# Designing a nanobody against a bacterial polymerase nucleotidyl transferase domain-containing protein

Target sequence: MDVRTVIDGMNRNLKLRFSDYRGVYFFGSRQRGDFQEDSDYDLVFVFDGKPDWRKEDQIRDIVYQHALEYDVIIDGKYYAQDEIEHYRTPFCEIVYKEGKFYGV

Starting nanobody: QVQLQESGGGLVQPGGSLRLSCAASGSIADLFQVGWYRQPPGKQREWVATIYRTGIIDYADSVKGRFAISRDNAKNTVYLQMNDLKPEDTAVYYCNAESRDDDSWGQGTQVTVSS

Folding the sequences together gives this model.
């Protein structure tokens, strides 16, 4: 399964559902090419503002349905654009600097 | 690519009901998901409801408890039962069907809720 196909499907659906969705960062071992066959896809989904718990639950359900459809394991995290771009945590800095961004 | 046609729209009084249909030109059993969206006058298109291949269903908060999405694979049709309609539900309603490679949109059906 081409990673672009999985990401394009999720990007299309998340944008249709949430007008403030901006895209996804792909990072970690699968992005670097040093993965094992059963490695997760490490993804950070980016929104204008931090999703509340209800919205995050809806996002998680959408991501899970795509993981099932494409037969992949997704390790997804959900952040506001501001948090990533201003390095709120060391993790945000790693994602911003090392991840590949797929925008909508 | 699946072709979609919505029907069942019309003029209805507040508190009334309508049932929208989205008829597909091919098998809907193989589609990843089918959803309903609506565009109120002068506003952006907004999501209403989705039914996945898995049978899982999700609704926008504004319609939860009043609308019900369902499908009939034998008829290749997805339905949106709309109950307790409000003036705020006035919109053109579109269905969207998604496969892995692409999506398809219907032409839309007008729903008007007015006294």
């Amino acid at each position: 399964m081409d990673v672009r196909t999985v990401i394009d499907g999720m990007n299309r659906n998340l944008k249709l559902r949430f007008s403030d969705y901006r895209g996804v960062y792909f990072f970690g071992s699968r992005q670097r090419g040093d993965f094992q066959e059963d490695s997760d896809y490490d993804l950070v989904f980016v929104f204008d503002g931090k999703p509340d718990w209800r919205k995050e639950d809806q996002i998680r359900d959408i991501v899970y349905q795509h993981a099932l459809e494409y037969d992949v394991i997704i390790d997804g995290k959900y952040y506001a654009q501001d948090e990533i771009e201003h390095y709120r945590t060391p993790f945000c800095e790693i994602v911003y600097k090392e991840g590949k961004f797929y925008g909508v | 690519q699946v072709q979609l046609q919505e029907s069942g729209g019309g003029l209805v009084q507040p508190g009334g009901s309508l049932r929208l249909s989205c008829a597909a030109s091919g098998s809907i059993a193989d589609l990843f998901q089918v959803g309903w969206y609506r565009q109120p006058p002068g506003k952006q298109r907004e999501w209403v409801a989705t039914i996945y291949r898995t049978g899982i269903i999700d609704y926008a908060d504004s319609v939860k408890g009043r609308f019900a999405i369902s499908r009939d694979n034998a008829k290749n049709t997805v339905y949106l039962q709309m109950n307790d309609l409000k003036p705020e539900d006035t919109a053109v309603y579109y269905c969207n069907a998604e496969s892995r490679d692409d999506d398809s949109w219907g032409q839309g059906t007008q729903v008007t809720v007015s006294s």

The site was largely helical, with target R12, N13, L16 and R17 in one stretch and target Q58, D61, Q65, H66, E69 and Y70 in another. Numbering runs sequentially along each chain rather than by an antibody scheme. Every structure and effect on binding described here came from computation, not experiment.

## 1. F32Y, Y52S, D103F

Binder F32 lay against target Q65, H66 and E69, binder Y52 hydrogen-bonded to target R17 and touched Q65, and binder D103 met target R12. The candidate was predicted to bind far less avidly than the starting design. It had no reliable pose, so the cause was unclear.

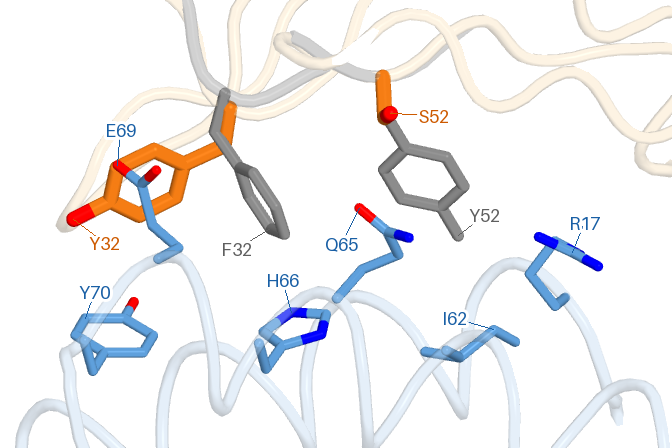
F32Y and Y52S are overlaid on the earlier pose near target R17, Q65 and E69, with old side chains gray, new ones orange and target residues blue. Dashes in these pictures mark polar contacts in a single prediction; some don't hold up in repeat predictions, and the text doesn't count them.

## 2. T54D, N96S, R100K

Binder T54 hydrogen-bonded to target Q65, and binder N96 had no steady partner. Binder R100 held target E69 by both side chain and backbone, and leaned on Y70. The mutations greatly weakened predicted binding and left the pose uncertain. Lysine keeps arginine's charge but may not reproduce its spread of hydrogen bonds.

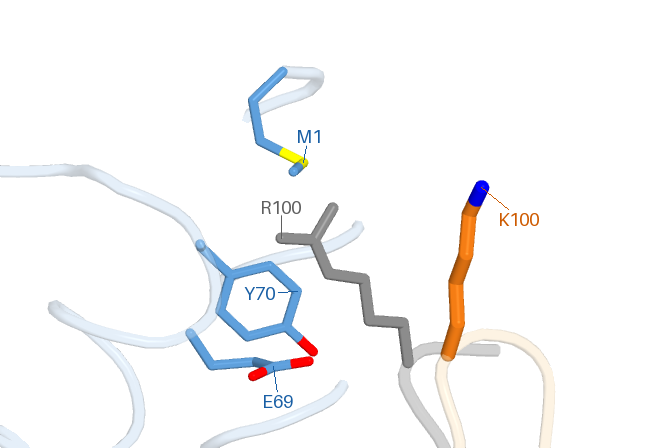
R100K is overlaid on the earlier pose beside target M1, E69 and Y70.

## 3. R53E, Y59V

Binder R53 formed a salt bridge with target E69, while binder Y59 made no lasting contact. Per the model, the pair probably lowered affinity sharply. No dependable pose emerged, but an acid facing target E69 would plausibly be repelled.

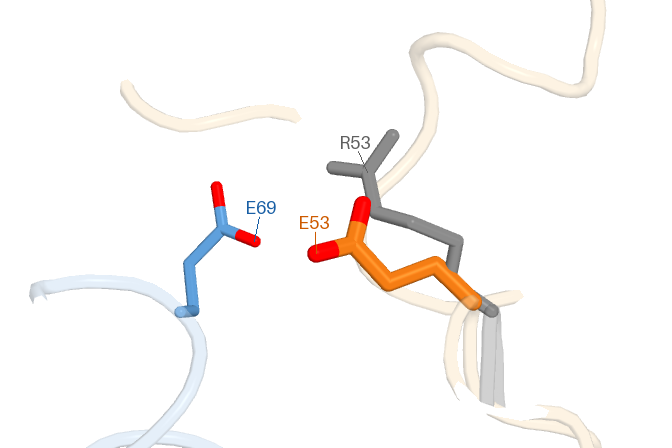
R53E is shown with target E69.

## 4. F32N, R100A

Binder F32 and R100 both touched target E69, from CDR1 and CDR3 respectively. The predicted effect of replacing them was a large reduction in binding. The complex could not be placed with confidence, perhaps because the smaller side chains covered too little of the helix.

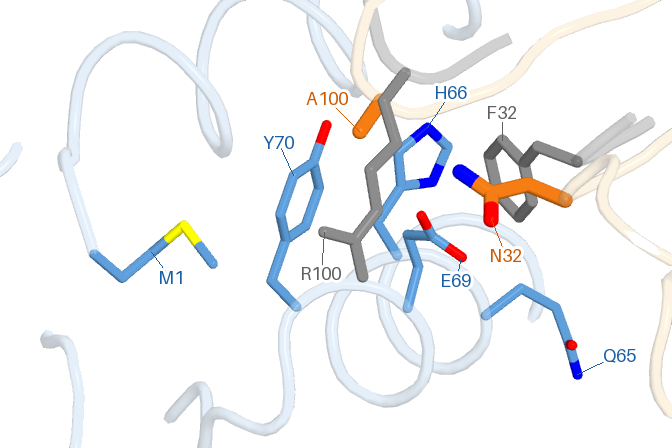
F32N and R100A appear with target Q65, H66, E69 and Y70.

## 5. R53H, I56V

Binder R53 paired with target E69, and binder I56 grazed target Q65. This candidate was expected to bind much less avidly than the start. Its pose was unresolved, though histidine, shorter and mostly neutral, would probably sustain the salt bridge poorly.

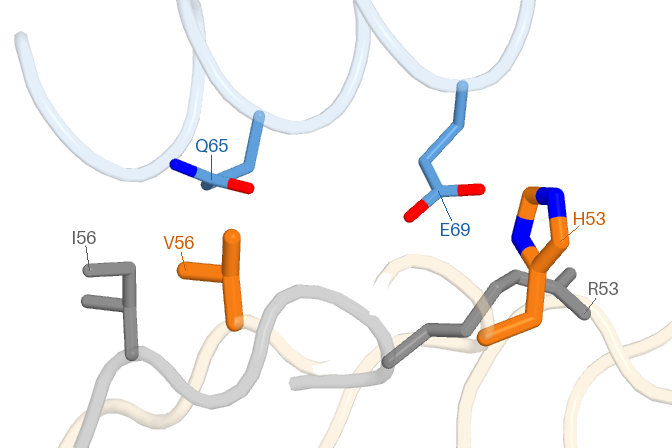
R53H and I56V are drawn beside target Q65 and E69.

## 6. T50A, Y52F

Binder T50 brushed target R17, to which binder Y52 hydrogen-bonded. The mutations substantially weakened modelled binding, with no trustworthy pose. Each removed a hydroxyl, suggesting that polar partners for target R17 mattered, but neither was tested alone.

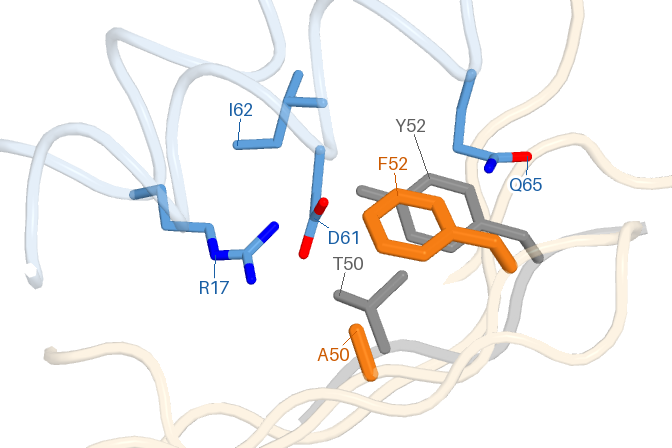
T50A and Y52F are shown near target R17, D61 and Q65.

## 7. F32Y, R100L, D103I

Binder F32 and R100 shared target E69, while binder D103 rested on target R12. According to the model, these mutations probably cut affinity steeply. No convincing pose was found. Leucine cannot form arginine's salt bridge, which may have contributed.

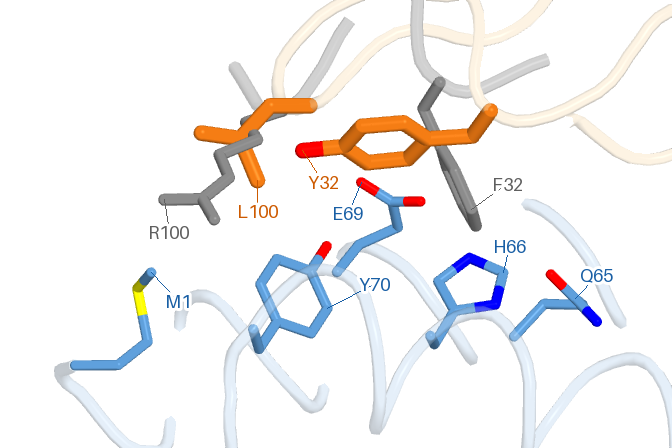
F32Y and R100L appear beside target Q65, H66, E69 and Y70.

## 8. Y52Q, R53I

In the binder's CDR2, Y52 engaged target R17 and Q65, and its neighbour R53 engaged target E69. Against the start, still the best design so far, the computed effect was a large loss of binding. The pose was uncertain, and removing both a ring and a charge may have left the loop poorly anchored.

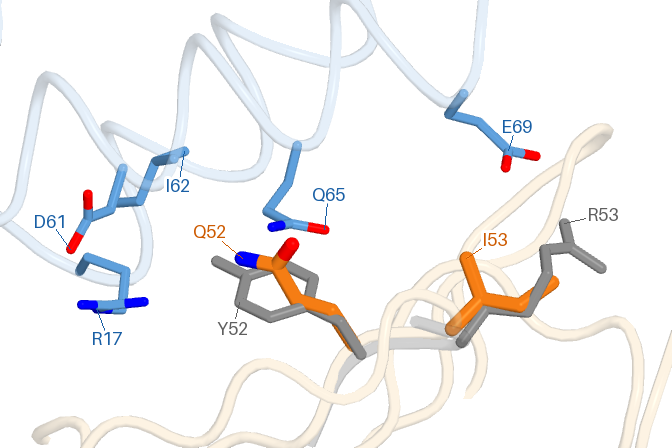
Y52Q and R53I are overlaid on the earlier pose with target R17, Q65 and E69.

## 9. E98F, D101A

In the binder's CDR3, E98 formed a salt bridge with target R12 and a hydrogen bond with target N13, while binder D101 had no steady contact. The candidate was predicted to bind far more avidly than the start, and both mutations were carried forward.

Binder F98 nestled against target R12, N13, L16 and H66. Binder A101 grazed target R12, and binder D103 now supplied a salt bridge to it. The ring probably buried more surface while the arginine kept an acidic partner, although the two mutations' contributions could not be separated.

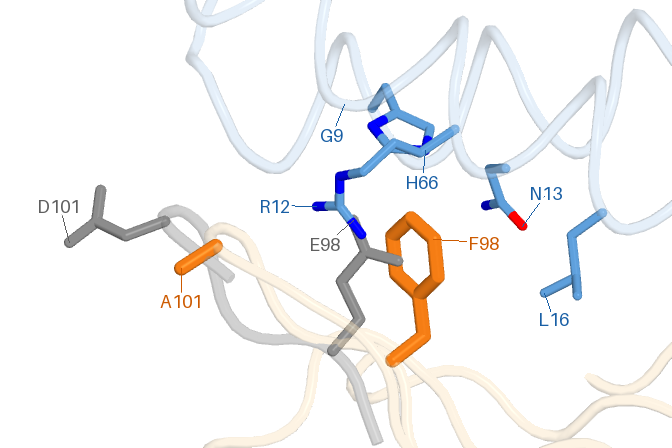
E98F and D101A are shown with target R12, N13, L16 and H66.

## 10. D58L, F98L

Binder D58 paired with target R17 but sat near the like-charged target D61. Binder F98 covered target R12, N13, L16 and H66. The two leucines greatly weakened predicted binding relative to candidate 9. Without a reliable pose, the lost ring and lost polar contact both remained possible causes.

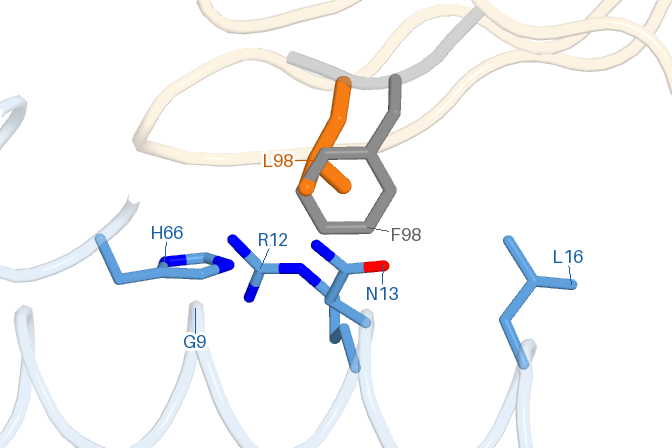
F98L is drawn among target R12, N13, L16 and H66.

## 11. F32Q, Q33L, D103Y

Binder F32 lay on target Q65, H66 and E69, binder Q33 hydrogen-bonded to target N13, and binder D103 paired with target R12. Per the model, affinity probably fell a long way. The pose was unresolved, but leucine could not keep that hydrogen bond, nor tyrosine the salt bridge.

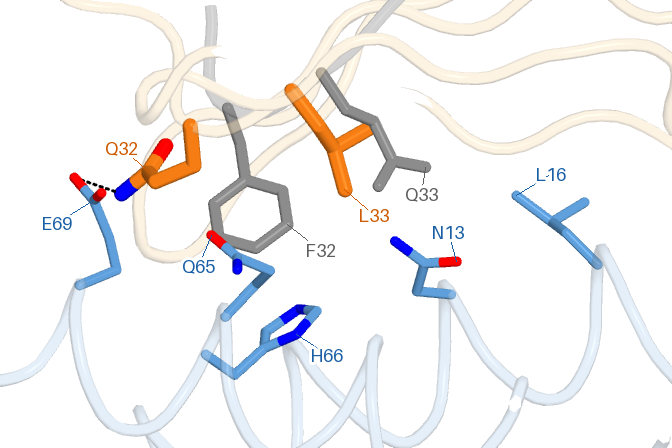
F32Q and Q33L appear near target N13, Q65, H66 and E69.

## 12. Y52H, D58L

Binder Y52 and D58 both made polar contacts with target R17. Judged against the best design so far, the predicted effect was a large reduction in binding. No firm pose resulted, possibly because that arginine lost two partners at once.

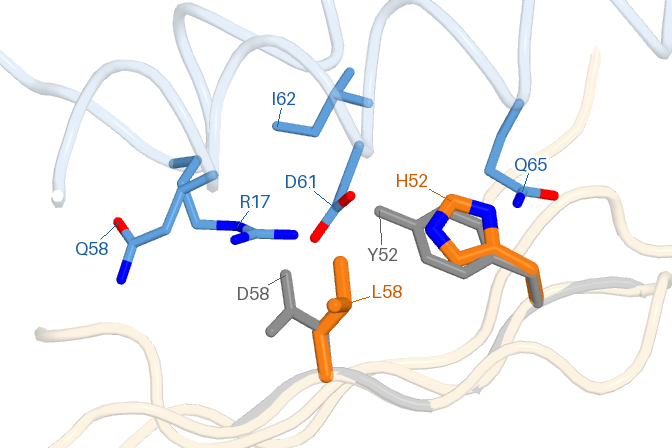
Y52H and D58L are overlaid on the earlier pose near target R17, D61 and Q65.

## 13. F32Y, Q33W, D102N

Binder F32 touched target Q65, H66 and E69, binder Q33 bonded to target N13, and the backbone of binder D102 bonded to target R12. The candidate was expected to bind much less avidly than candidate 9.

The pose shifted. Binder Y32 moved to target M1, T5 and Y70, and binder N102 had no steady contact. Binder W33 met target R12, N13 and H66, while binder F98 lost the latter two. The bulky tryptophan may have competed with the phenylalanine for one patch.

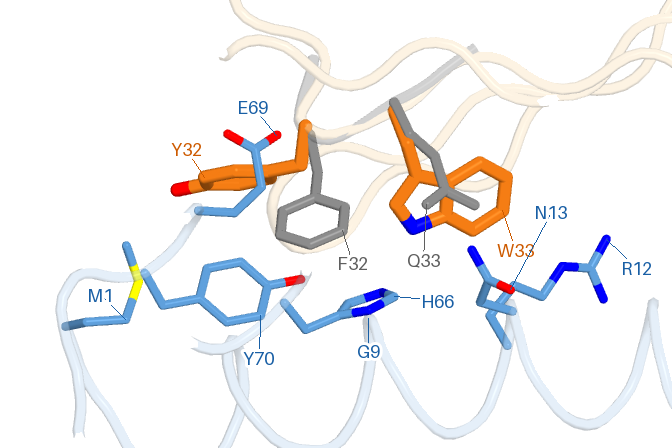
F32Y and Q33W are shown near target M1, N13, H66 and Y70, with the old binder overlaid on the new pose.

## 14. R53K, T54S, I56L

Binder R53 paired with target E69, binder T54 hydrogen-bonded to and lay against target Q65, and binder I56 only brushed that glutamine. These CDR2 mutations strengthened predicted binding, and all three were carried forward.

Binder K53 kept the salt bridge and S54 the hydrogen bond, while L56 reached target D61. Binder D58 also settled against target D61 and lost its bridge to target R17. Leucine's shape may have suited the helix better, though its effect was not isolated.

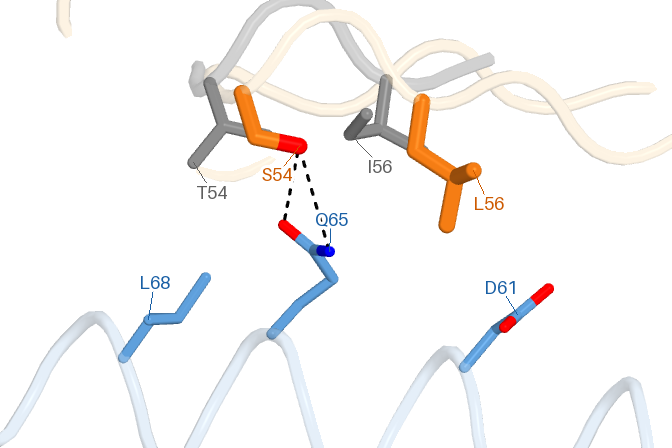
T54S and I56L are drawn with target D61, Q65 and L68.

## 15. D58N, F98Q

Binder D58 sat against target D61, and binder F98 covered target R12, N13, L16 and H66. By the model's estimate, affinity probably dropped far below that of candidate 14.

Binder N58 hydrogen-bonded to target D61, and binder Q98 to target N13 and the G9 backbone. However, binder Y52 lost its bond to target R17, and binder D103 its bridge to target R12. The new hydrogen bonds apparently could not repay these losses and the missing ring.

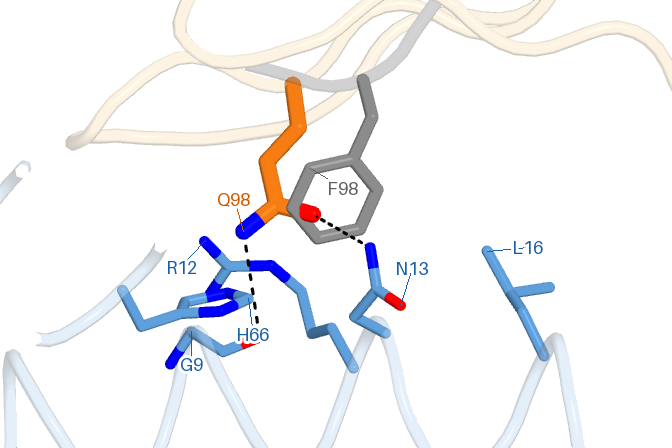
F98Q appears with target G9, R12, N13, L16 and H66.

## 16. K53Y, D102Q

Binder K53 paired with target E69, and binder D102 skimmed target R12. The computed effect, against the best design so far, was a large reduction in binding. Binder Y53 found no steady partner, Q102 still skimmed target R12, and binder F98 lost target H66. The missing salt bridge was a likely cause, consistent with the other candidates lacking a positive charge at position 53.

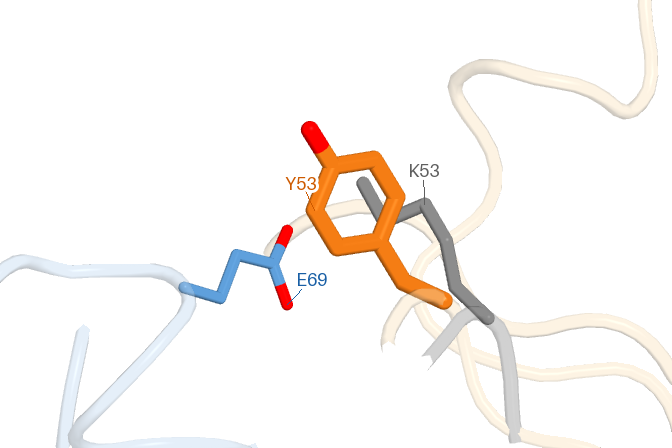
K53Y is shown beside target E69.

## 17. F98H, S99Y

Binder F98 covered target R12, N13, L16 and H66, and the backbone of binder S99 bonded to target R12. The candidate was predicted to bind far less avidly than candidate 14.

Binder H98 reached only target R12 and N13, and binder Y99 made no steady contact. Binder R100 also lost its backbone bond to target R12. A looser CDR3 probably outweighed gains such as the restored bridge from binder D58 to target R17.

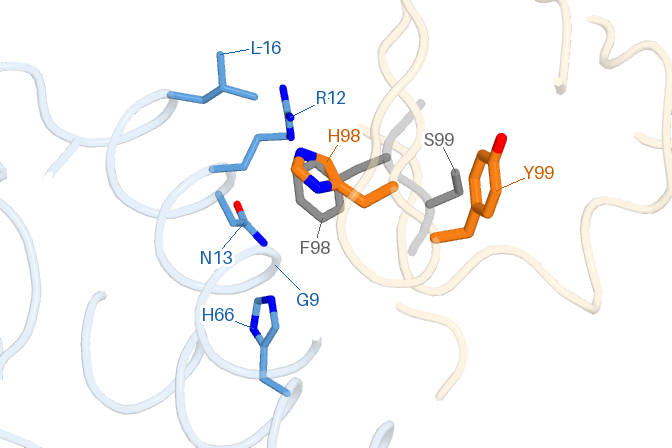
F98H and S99Y are drawn near target R12, N13, L16 and H66.

## 18. S54T, D58Q

Binder S54 hydrogen-bonded to target Q65, and binder D58 pressed against the like-charged target D61. The mutations strengthened modelled binding over candidate 14, and both were kept.

The restored binder T54 kept the hydrogen bond and, along with binder L56, gained packing against target Q65. Binder Q58 hydrogen-bonded to target R17 and to the backbone of the target's own Q58. Relief of charge repulsion and closer packing may both have helped.

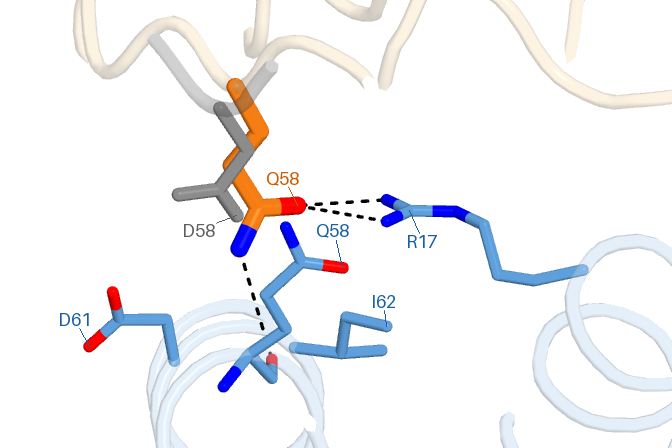
Binder D58Q is shown with target R17, Q58, D61 and I62.

## The final design and what the target wants

Candidate 18 was the best overall, predicted to bind far better than the start and in a confident pose. It carried R53K, I56L, D58Q, E98F and D101A.

Final sequence: QVQLQESGGGLVQPGGSLRLSCAASGSIADLFQVGWYRQPPGKQREWVATIYKTGLIQYADSVKGRFAISRDNAKNTVYLQMNDLKPEDTAVYYCNAFSRADDSWGQGTQVTVSS

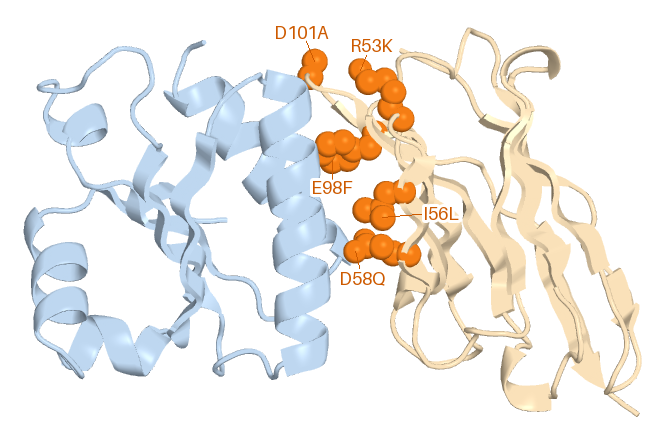
The whole final complex is shown with the target pale blue, the binder pale orange and side chains that differ from the start as orange spheres.

Mutations always came in groups, so preferences at single positions are inferences. In the binder's CDR3, the predictions favored phenylalanine at 98 against target R12, N13 and H66, arginine at 100 for target E69 and Y70, and aspartate at 103 for target R12. In CDR2, they favored tyrosine at 52 and neutral glutamine at 58 for target R17, a positive charge at 53 for target E69, and a small hydroxyl residue at 54 with leucine at 56 along target Q65. Binder F32 and Q33 remained in every improved design, as did framework Y37, W47 and W105, which covered target L16 and R17.

The predictions disfavored candidates that removed the positive charges facing target E69, put a smaller or polar residue in place of binder F98, replaced binder F32 or Y52, or put tryptophan at binder position 33.